The target was a RanBP2-type domain-containing protein from Fusarium, and the sequence used may represent just one domain of it.

Target sequence: MPKPAPTTTIRDDHKYWKCKQSFVGGRTCNEKNEMSEKQCPSCGSKRDVEDEALDVYMRKIGTLFKTDTTNGTEWWHHGPSPVDPLNDLSAIK

The starting design was an 89-residue helical minibinder: SILERLLALRGMNHEERRETLFDVQFEINSRVATMRGHIRQMLIVTLTNFGASKAEIQRALDRNDEIFDAIGDSINRIFDILREVVLSQ

Co-folded model of the target and the binder:
């Protein structure tokens, strides 16, 4: 059961996020944004539950689990790092 | 269903209970996030049709976000309590 607990720590490979804002009719935004952008410039939605953590190659590495407005923090559930065998520097350690 | 998953907790071990409670919390939070998005869409369409400025629309969206943030905080606190009680068994 390799499902780590949600964390506020932003992993080094967590560079982008994908907006998963749902619209009436079932469409999803799917815009990819830099982590410094807390609101999606395409649809205006604040980063929220179900939004995806992405690495530099735009591969999904996690999901936003919950937000805590008291501290302005986001809790992410990161999955296994999708390490490319050719660029497997983190696994060498 | 969510209710069926919660009723099944008694037959689960500690790790299954923990994972189930996190999964249910995520499902509920996801439904809340969907509702936030639908209401945001409604606000944009309605206020635009009534000639509101972009600034006025943004203020309405910020207020809606504040309300849904508080709902999410309450749900998270409820699940903190549920985990404390359920996982102490």
């Amino acid at each position: 059961m390799p499902k780590p607990a949600p964390t506020t720590t932003i992993r080094d490979d967590h560079k982008y996020w994908k907006c998963k804002q749902s619209f009436v009719g079932g469409r999803t935004c799917n815009e990819k944004n830099e982590m410094s952008e807390k609101q999606c410039p395409s649809c205006g939605s604040k980063r929220d539950v179900e939004d995806e953590a992405l690495d530099v190659y735009m591969r999904k590495i996690g999901t936003l689990f919950k937000t805590d407005t008291t501290n302005g923090t986001e809790w992410w559930h990161h999955g296994p790092s999708p390490v490319d065998p050719l660029n497997d520097l983190s696994a060498i350690k | 269903s969510i209710l069926e998953r919660l009723l099944a907790l008694r037959g689960m071990n500690h790790e299954e209970r923990r994972e189930t409670l996190f999964d249910v919390q995520f499902e509920i939070n996801s439904r809340v996030a969907t509702m936030r998005g639908h209401i945001r869409q409604m606000l944009i369409v309605t206020l635009t049709n009534f000639g509101a400025s972009k600034a006025e629309i943004q203020r309405a969206l910020d207020r809606n976000d504040e309300i849904f943030d508080a709902i999410g905080d309450s749900i998270n606190r409820i699940f903190d309590i549920l985990r404390e009680v359920v996982l102490s068994q």

The site on the target combined strand residues, including E50, T63 and F65 to D68, with loop residues around K3 and P6, F23 and V24, G44 to V49, and T69. It mixed hydrophobic side chains with charges of both signs and accessible backbone groups, and the binder met it with helices 2 and 3.

All structures and outcomes were computed rather than measured, with each effect judged by comparing how predicted interfaces scored. Each round began from the baseline, meaning the best design up to that point, and every substitution was in the binder.

Round 1 combined R40->E in helix 2 with Q58->L in helix 3, and the variant was predicted to bind worse. R40 had made a hydrogen bond to the backbone of target G44, while Q58 had no consistent contact with the target. The variant could not be placed reliably, so its new contacts were unknown. Glutamate cannot donate a hydrogen bond as arginine does, which may have mattered, but the two substitutions were not separated.

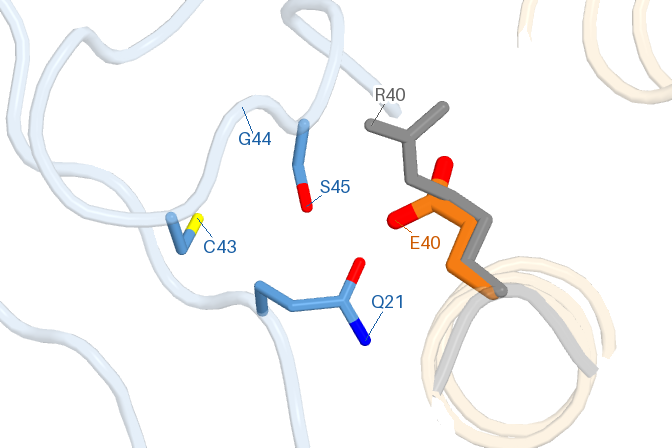
R40->E laid onto the baseline pose, with the old side chain in gray, the new one in orange and target Q21, C43, G44 and S45 in blue. The close-ups each come from a single predicted structure, whose polar contacts are dashed; the discussion ignores those that don't recur across predictions.

Round 2 paired R36->E with R40->K, both in helix 2, and predicted affinity fell. R36 had formed a salt bridge with target D48, although it also lay near the positive charge of target K46. No dependable pose emerged for the variant. A glutamate would plausibly repel D48, and lysine might not reproduce the bond from R40 to the target backbone. The starting design remained the baseline.

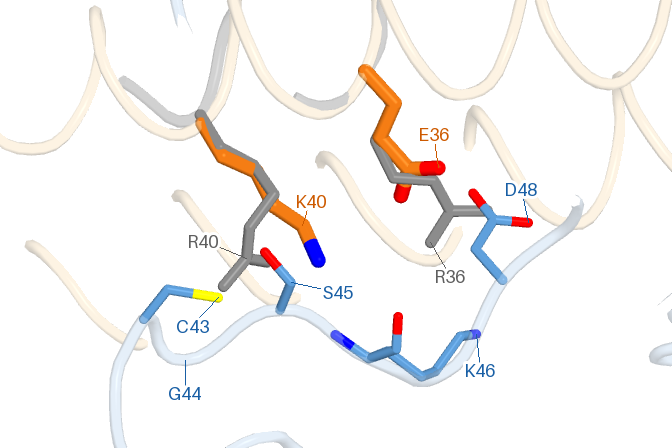
R36->E and R40->K laid onto the baseline pose, beside target C43, G44, S45, K46 and D48.

Round 3 introduced E19->I in helix 2 and F68->A in helix 3, giving a design expected to be a stronger binder. E19 had only grazed target M1, whereas I19 rested against target K3, whose long aliphatic stem can suit a hydrophobic neighbor. Binder E15 also gained a hydrogen bond to the K3 backbone. Binder position 68 made no lasting target contact before or after. The new contacts offered a possible explanation, though an indirect effect of the alanine could not be excluded. Both substitutions were carried forward.

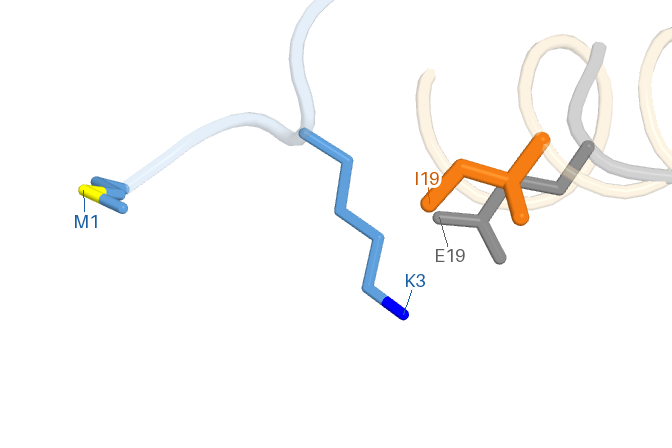
E19->I with target M1 and K3.

Round 4 tested Q25->E in helix 2, and predicted affinity rose sharply. Q25 had lain against target F65. Glutamate, almost identical in shape, kept that contact and added a salt bridge to target K66. The hydrogen bonds from binder E15 and R18 to the backbone of target K3 disappeared, as did the packing of binder N76 against K66, but the new charge pair apparently outweighed those losses. This design became the baseline.

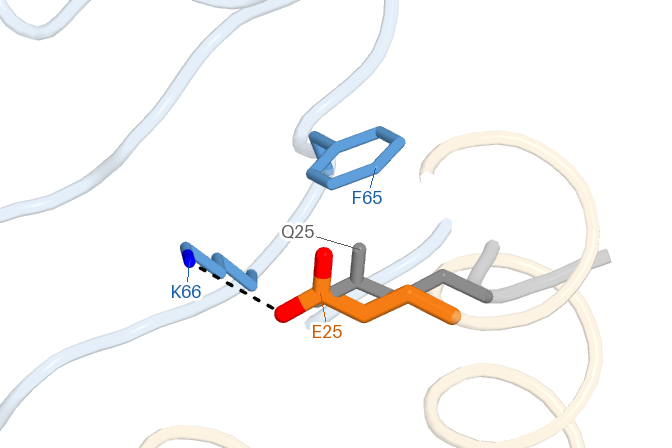
Q25->E with target F65 and K66.

In round 5, S30->P in helix 2 produced a variant predicted to bind much more weakly. S30 had both touched target E50 and hydrogen-bonded to it. Proline contacted target V49 and E50 but had no hydroxyl to make the bond, and binder F26 lost its contacts with target V49 and T63. Proline also lacks the backbone NH that a helix relies on, so local distortion may have contributed. The substitution was dropped.

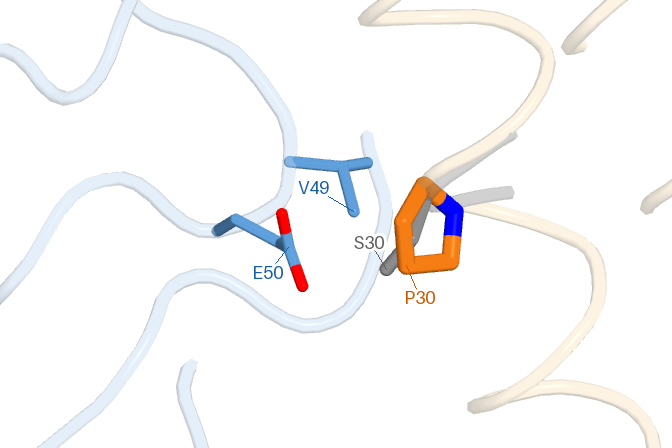
S30->P with target V49 and E50.

Round 6 made N29->Y in helix 2, and predicted affinity fell steeply. N29 had sat against target V49, and the larger tyrosine reached target F65 and K66 as well. Binder R18 and N76 gained hydrogen bonds to the target's K3 backbone and K66, respectively. However, binder E25 lost its salt bridge to K66, and binder D73 and N76 lost their bonds to the backbone of target T69 and T67. The ring seemed to gain its extra contact by displacing more valuable polar interactions, and it was not kept.

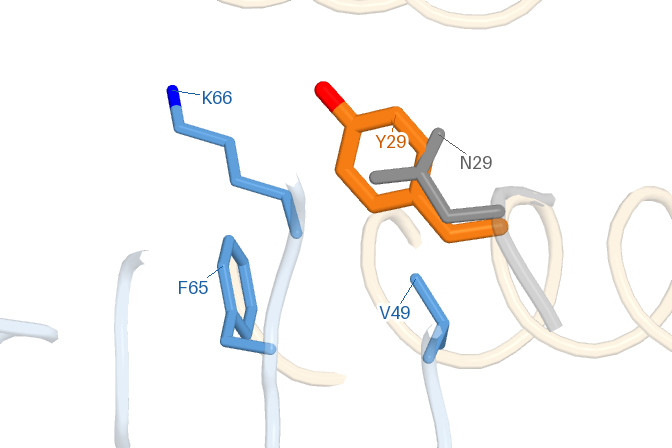
N29->Y with target V49, F65 and K66.

Round 7 tried D69->E in helix 3, and the result was expected to be a far weaker binder. Binder D69 had formed a salt bridge with target K46 while touching target T69. Glutamate retained the T69 contact, but the bridge was lost and the binder shifted on the target. Since the charge was unchanged, the extra methylene probably put the carboxylate out of position. D69 stayed.

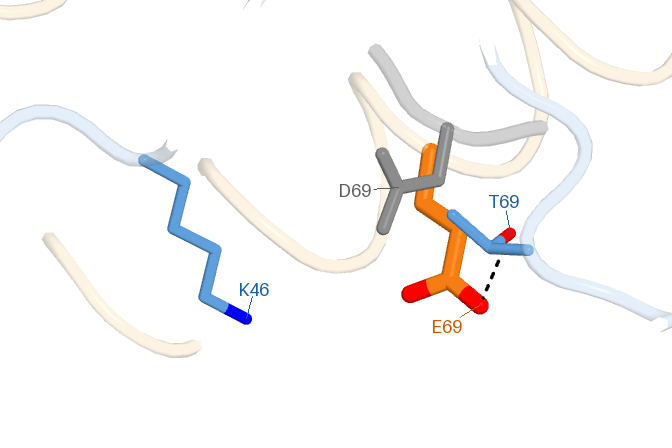
D69->E with target K46 and T69.

Round 8 brought together H38->L in helix 2 and N76->K in helix 3, and the variant was predicted to bind much worse. H38 had nestled against target F23 and V24, whereas leucine found no stable partner. N76 had hydrogen-bonded to the backbone of target T67, while lysine instead lay against the like-charged target K66. The pose moved, binder E25 and D69 lost their salt bridges, and binder Q41 no longer packed against V24. Either substitution could have started the disruption, and neither was retained.

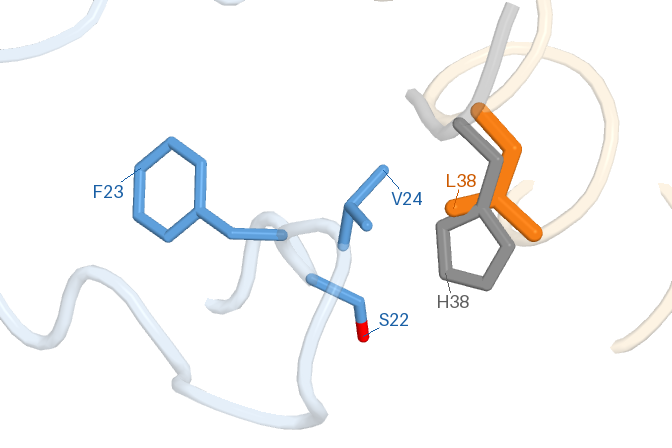
H38->L with target S22, F23 and V24.

Round 9 combined R5->Q in helix 1 with S88->N in helix 3, and the design was predicted to bind more tightly. Neither position engaged the target consistently, before or after. Elsewhere, binder R18 regained its hydrogen bond to the backbone of target K3, binder F22 picked up target A5, and binder N76 again leaned on target K66. The contacts did not explain how the substitutions caused this, or which mattered. Both entered the baseline.

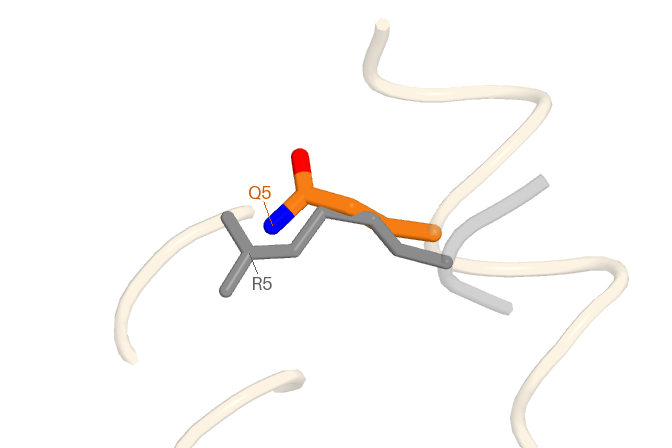
R5->Q, with no target residue near enough to be drawn.

With R40->K in helix 2 and D73->P in helix 3, round 10 gave a large fall in predicted affinity. In this baseline, R40 lay against target G44 and hydrogen-bonded to the backbone of both C43 and G44, while D73 bonded to target T69, including its backbone, and to T70. The lysine only skimmed G44, and the proline hardly reached target D68 and T70. Binder N29 and N76 lost their bonds to the backbone of target F65 and T67, and binder D69 lost its salt bridge. Missing polar groups and a proline within a helix were both plausible causes, and the pair was discarded.

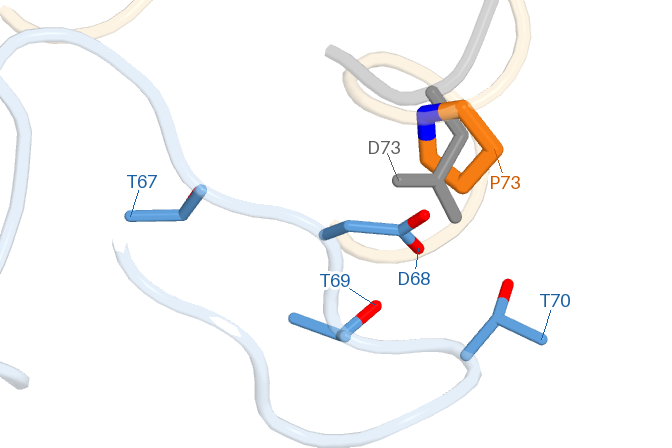
D73->P with target T67, D68, T69 and T70.

Round 11 tested D73->T, which was predicted to bind far more weakly than the baseline. Threonine made only glancing contact with target T70 and replaced none of the aspartate's hydrogen bonds. Binder N29 lost its bond to the backbone of target F65, and binder N76 came away from target K66. Although D73 sat near the negative charge of target D68, its ability to accept hydrogen bonds from the T69 and T70 loop appeared to be worth more than any repulsion cost.

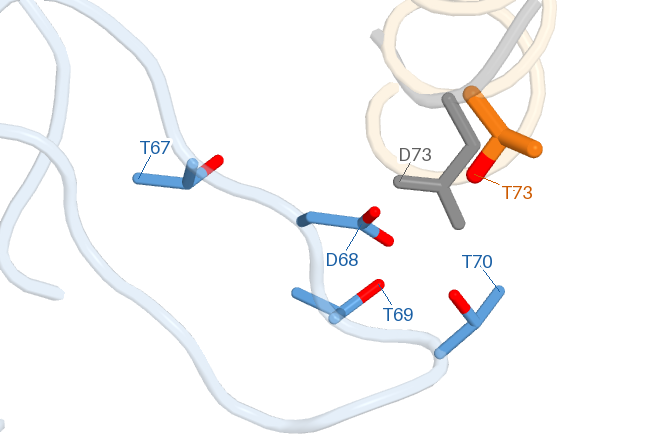
D73->T with target T67, D68, T69 and T70.

Round 12 made R77->A in helix 3, and the variant was expected to be a much weaker binder. R77 had shown no persistent target contact, and the alanine variant had no trustworthy pose, so contacts did not account for the result. The arginine may have supported the binder's own structure or charge balance. It remained in the baseline.

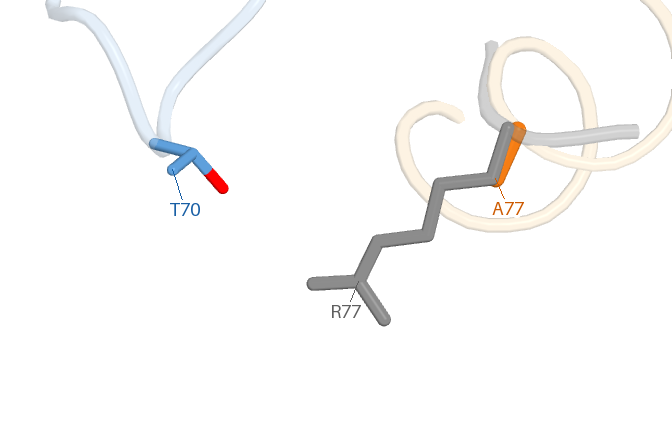
R77->A laid onto the baseline pose, near target T70.

In round 13, N76->E in helix 3 lowered predicted affinity greatly. N76 had rested on target K66 and hydrogen-bonded to the backbone of target T67. The variant's placement was too uncertain to read contacts from. An acid beside K66 might look attractive, but glutamate is longer than asparagine and lacks its amide NH2, the likely donor to the target backbone. N76 was retained.

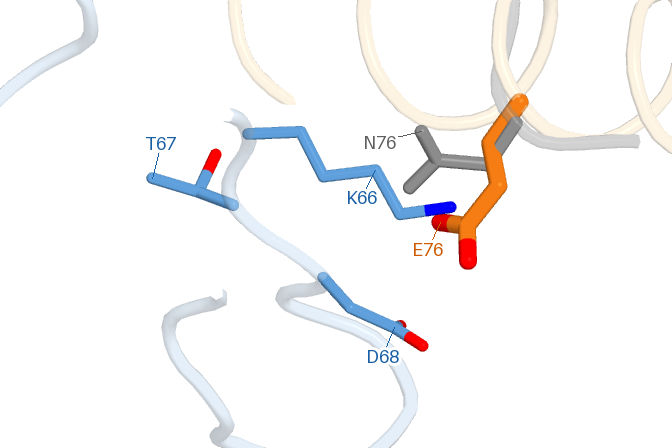
N76->E laid onto the baseline pose, beside target K66, T67 and D68.

Round 14 introduced E25->K in helix 2, and the design was predicted to bind far worse. E25 had packed against target F65 and paired with target K66, and no reliable pose was found with lysine there. Reversing the charge presumably turned attraction to K66 into repulsion. That fitted the predicted order at this position: glutamate first, neutral glutamine behind it, and lysine also well behind glutamate.

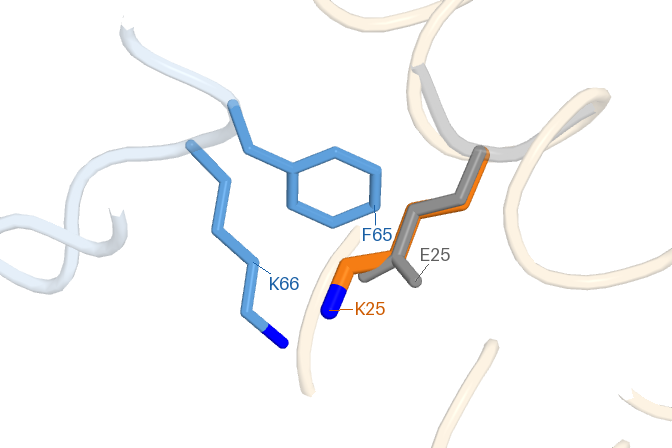
E25->K laid onto the baseline pose, beside target F65 and K66.

Round 15 examined R40->K alone, and predicted affinity fell. Where arginine had hydrogen-bonded to the backbone of target C43 and G44, lysine merely brushed those residues and S45. Binder A33 also lost contact with target D48. Positive charge alone seemed insufficient, probably because the longer arginine, with its broad guanidinium group, could better reach the backbone carbonyls. The drop was smaller than in round 10, suggesting that D73->P had added a penalty of its own there.

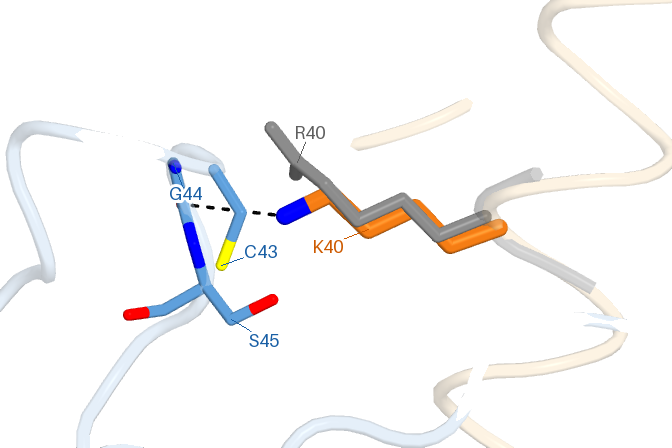
R40->K with target C43, G44 and S45.

Round 16 paired N29->M with H38->Y, both in helix 2, and the variant was predicted to bind much more weakly. Methionine kept the contact with target V49 and reached target K66, but gave up the asparagine's hydrogen bond to the backbone of target F65. Tyrosine scarcely met target S22 and V24, where histidine had packed against F23 and V24. A new hydrogen bond from binder N76 to K66 evidently did not compensate. The loss could not be assigned to either substitution alone, and both were dropped.

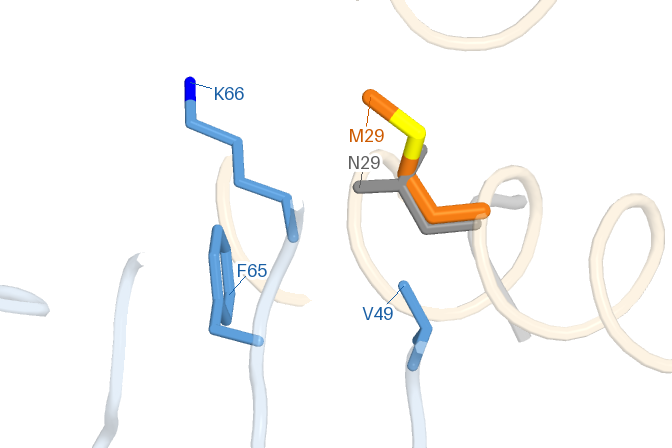
N29->M with target V49, F65 and K66.

Round 17 tried N76->D, and predicted affinity fell by a wide margin. The variant could not be positioned with confidence, leaving the fate of the contacts with target K66 and T67 unknown. Aspartate is about the size of asparagine, so length alone was unlikely to explain the results at this position. Both acids pointed instead to a need for the neutral, hydrogen-donating amide.

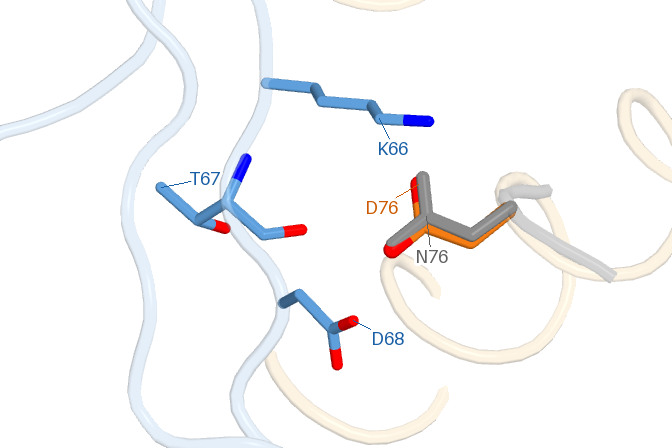
N76->D laid onto the baseline pose, beside target K66, T67 and D68.

The best design overall was the baseline set in round 9, carrying R5->Q, E19->I, Q25->E, F68->A and S88->N. It had a confidently predicted interface and was expected to be a far stronger binder than the starting design.

Final sequence: SILEQLLALRGMNHEERRITLFDVEFEINSRVATMRGHIRQMLIVTLTNFGASKAEIQRALDRNDEIADAIGDSINRIFDILREVVLNQ

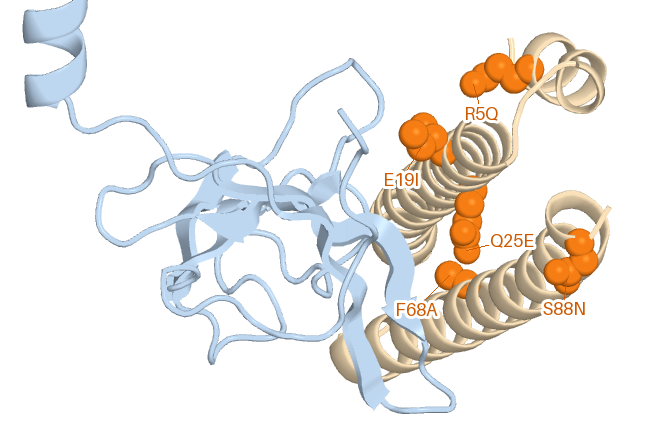
The whole final complex, with the target in pale blue, the binder in pale orange and the side chains that differ from the start as orange spheres.

Taken together, the predictions favored a hydrophobic center surrounded by closely fitted polar side chains. In the modelled complex, the binder's aromatic F22 and F26 covered target F65, with F22 extending to target A5 and P6 and F26 to target V49, E50 and T63, though neither was varied. Beside them, the clearest single gain came from a glutamate at binder position 25, paired with target K66. At the edges, binder R18 and D23 held target K3, binder R36 paired with target D48, and binder H38 and Q41 covered target F23 and V24. The binder's I19 and A68, like its Q5 and N88, were supported only as pairs.

The predictions also favored keeping the side chains that matched the target's polar groups: asparagine at binder position 29 for the F65 backbone, serine at 30 for E50, arginine at 40 for the C43 and G44 backbone, aspartate at 69 for K46, aspartate at 73 for T69 and T70, and asparagine at 76 for the T67 backbone. Binder R77 was preferred to alanine despite having no steady partner on the target. They disfavored prolines in the contacting helices, bulky residues at 29, a positive charge at 25, acids at 76, and even charge-preserving swaps at 40 and 69 that altered a side chain's reach or shape.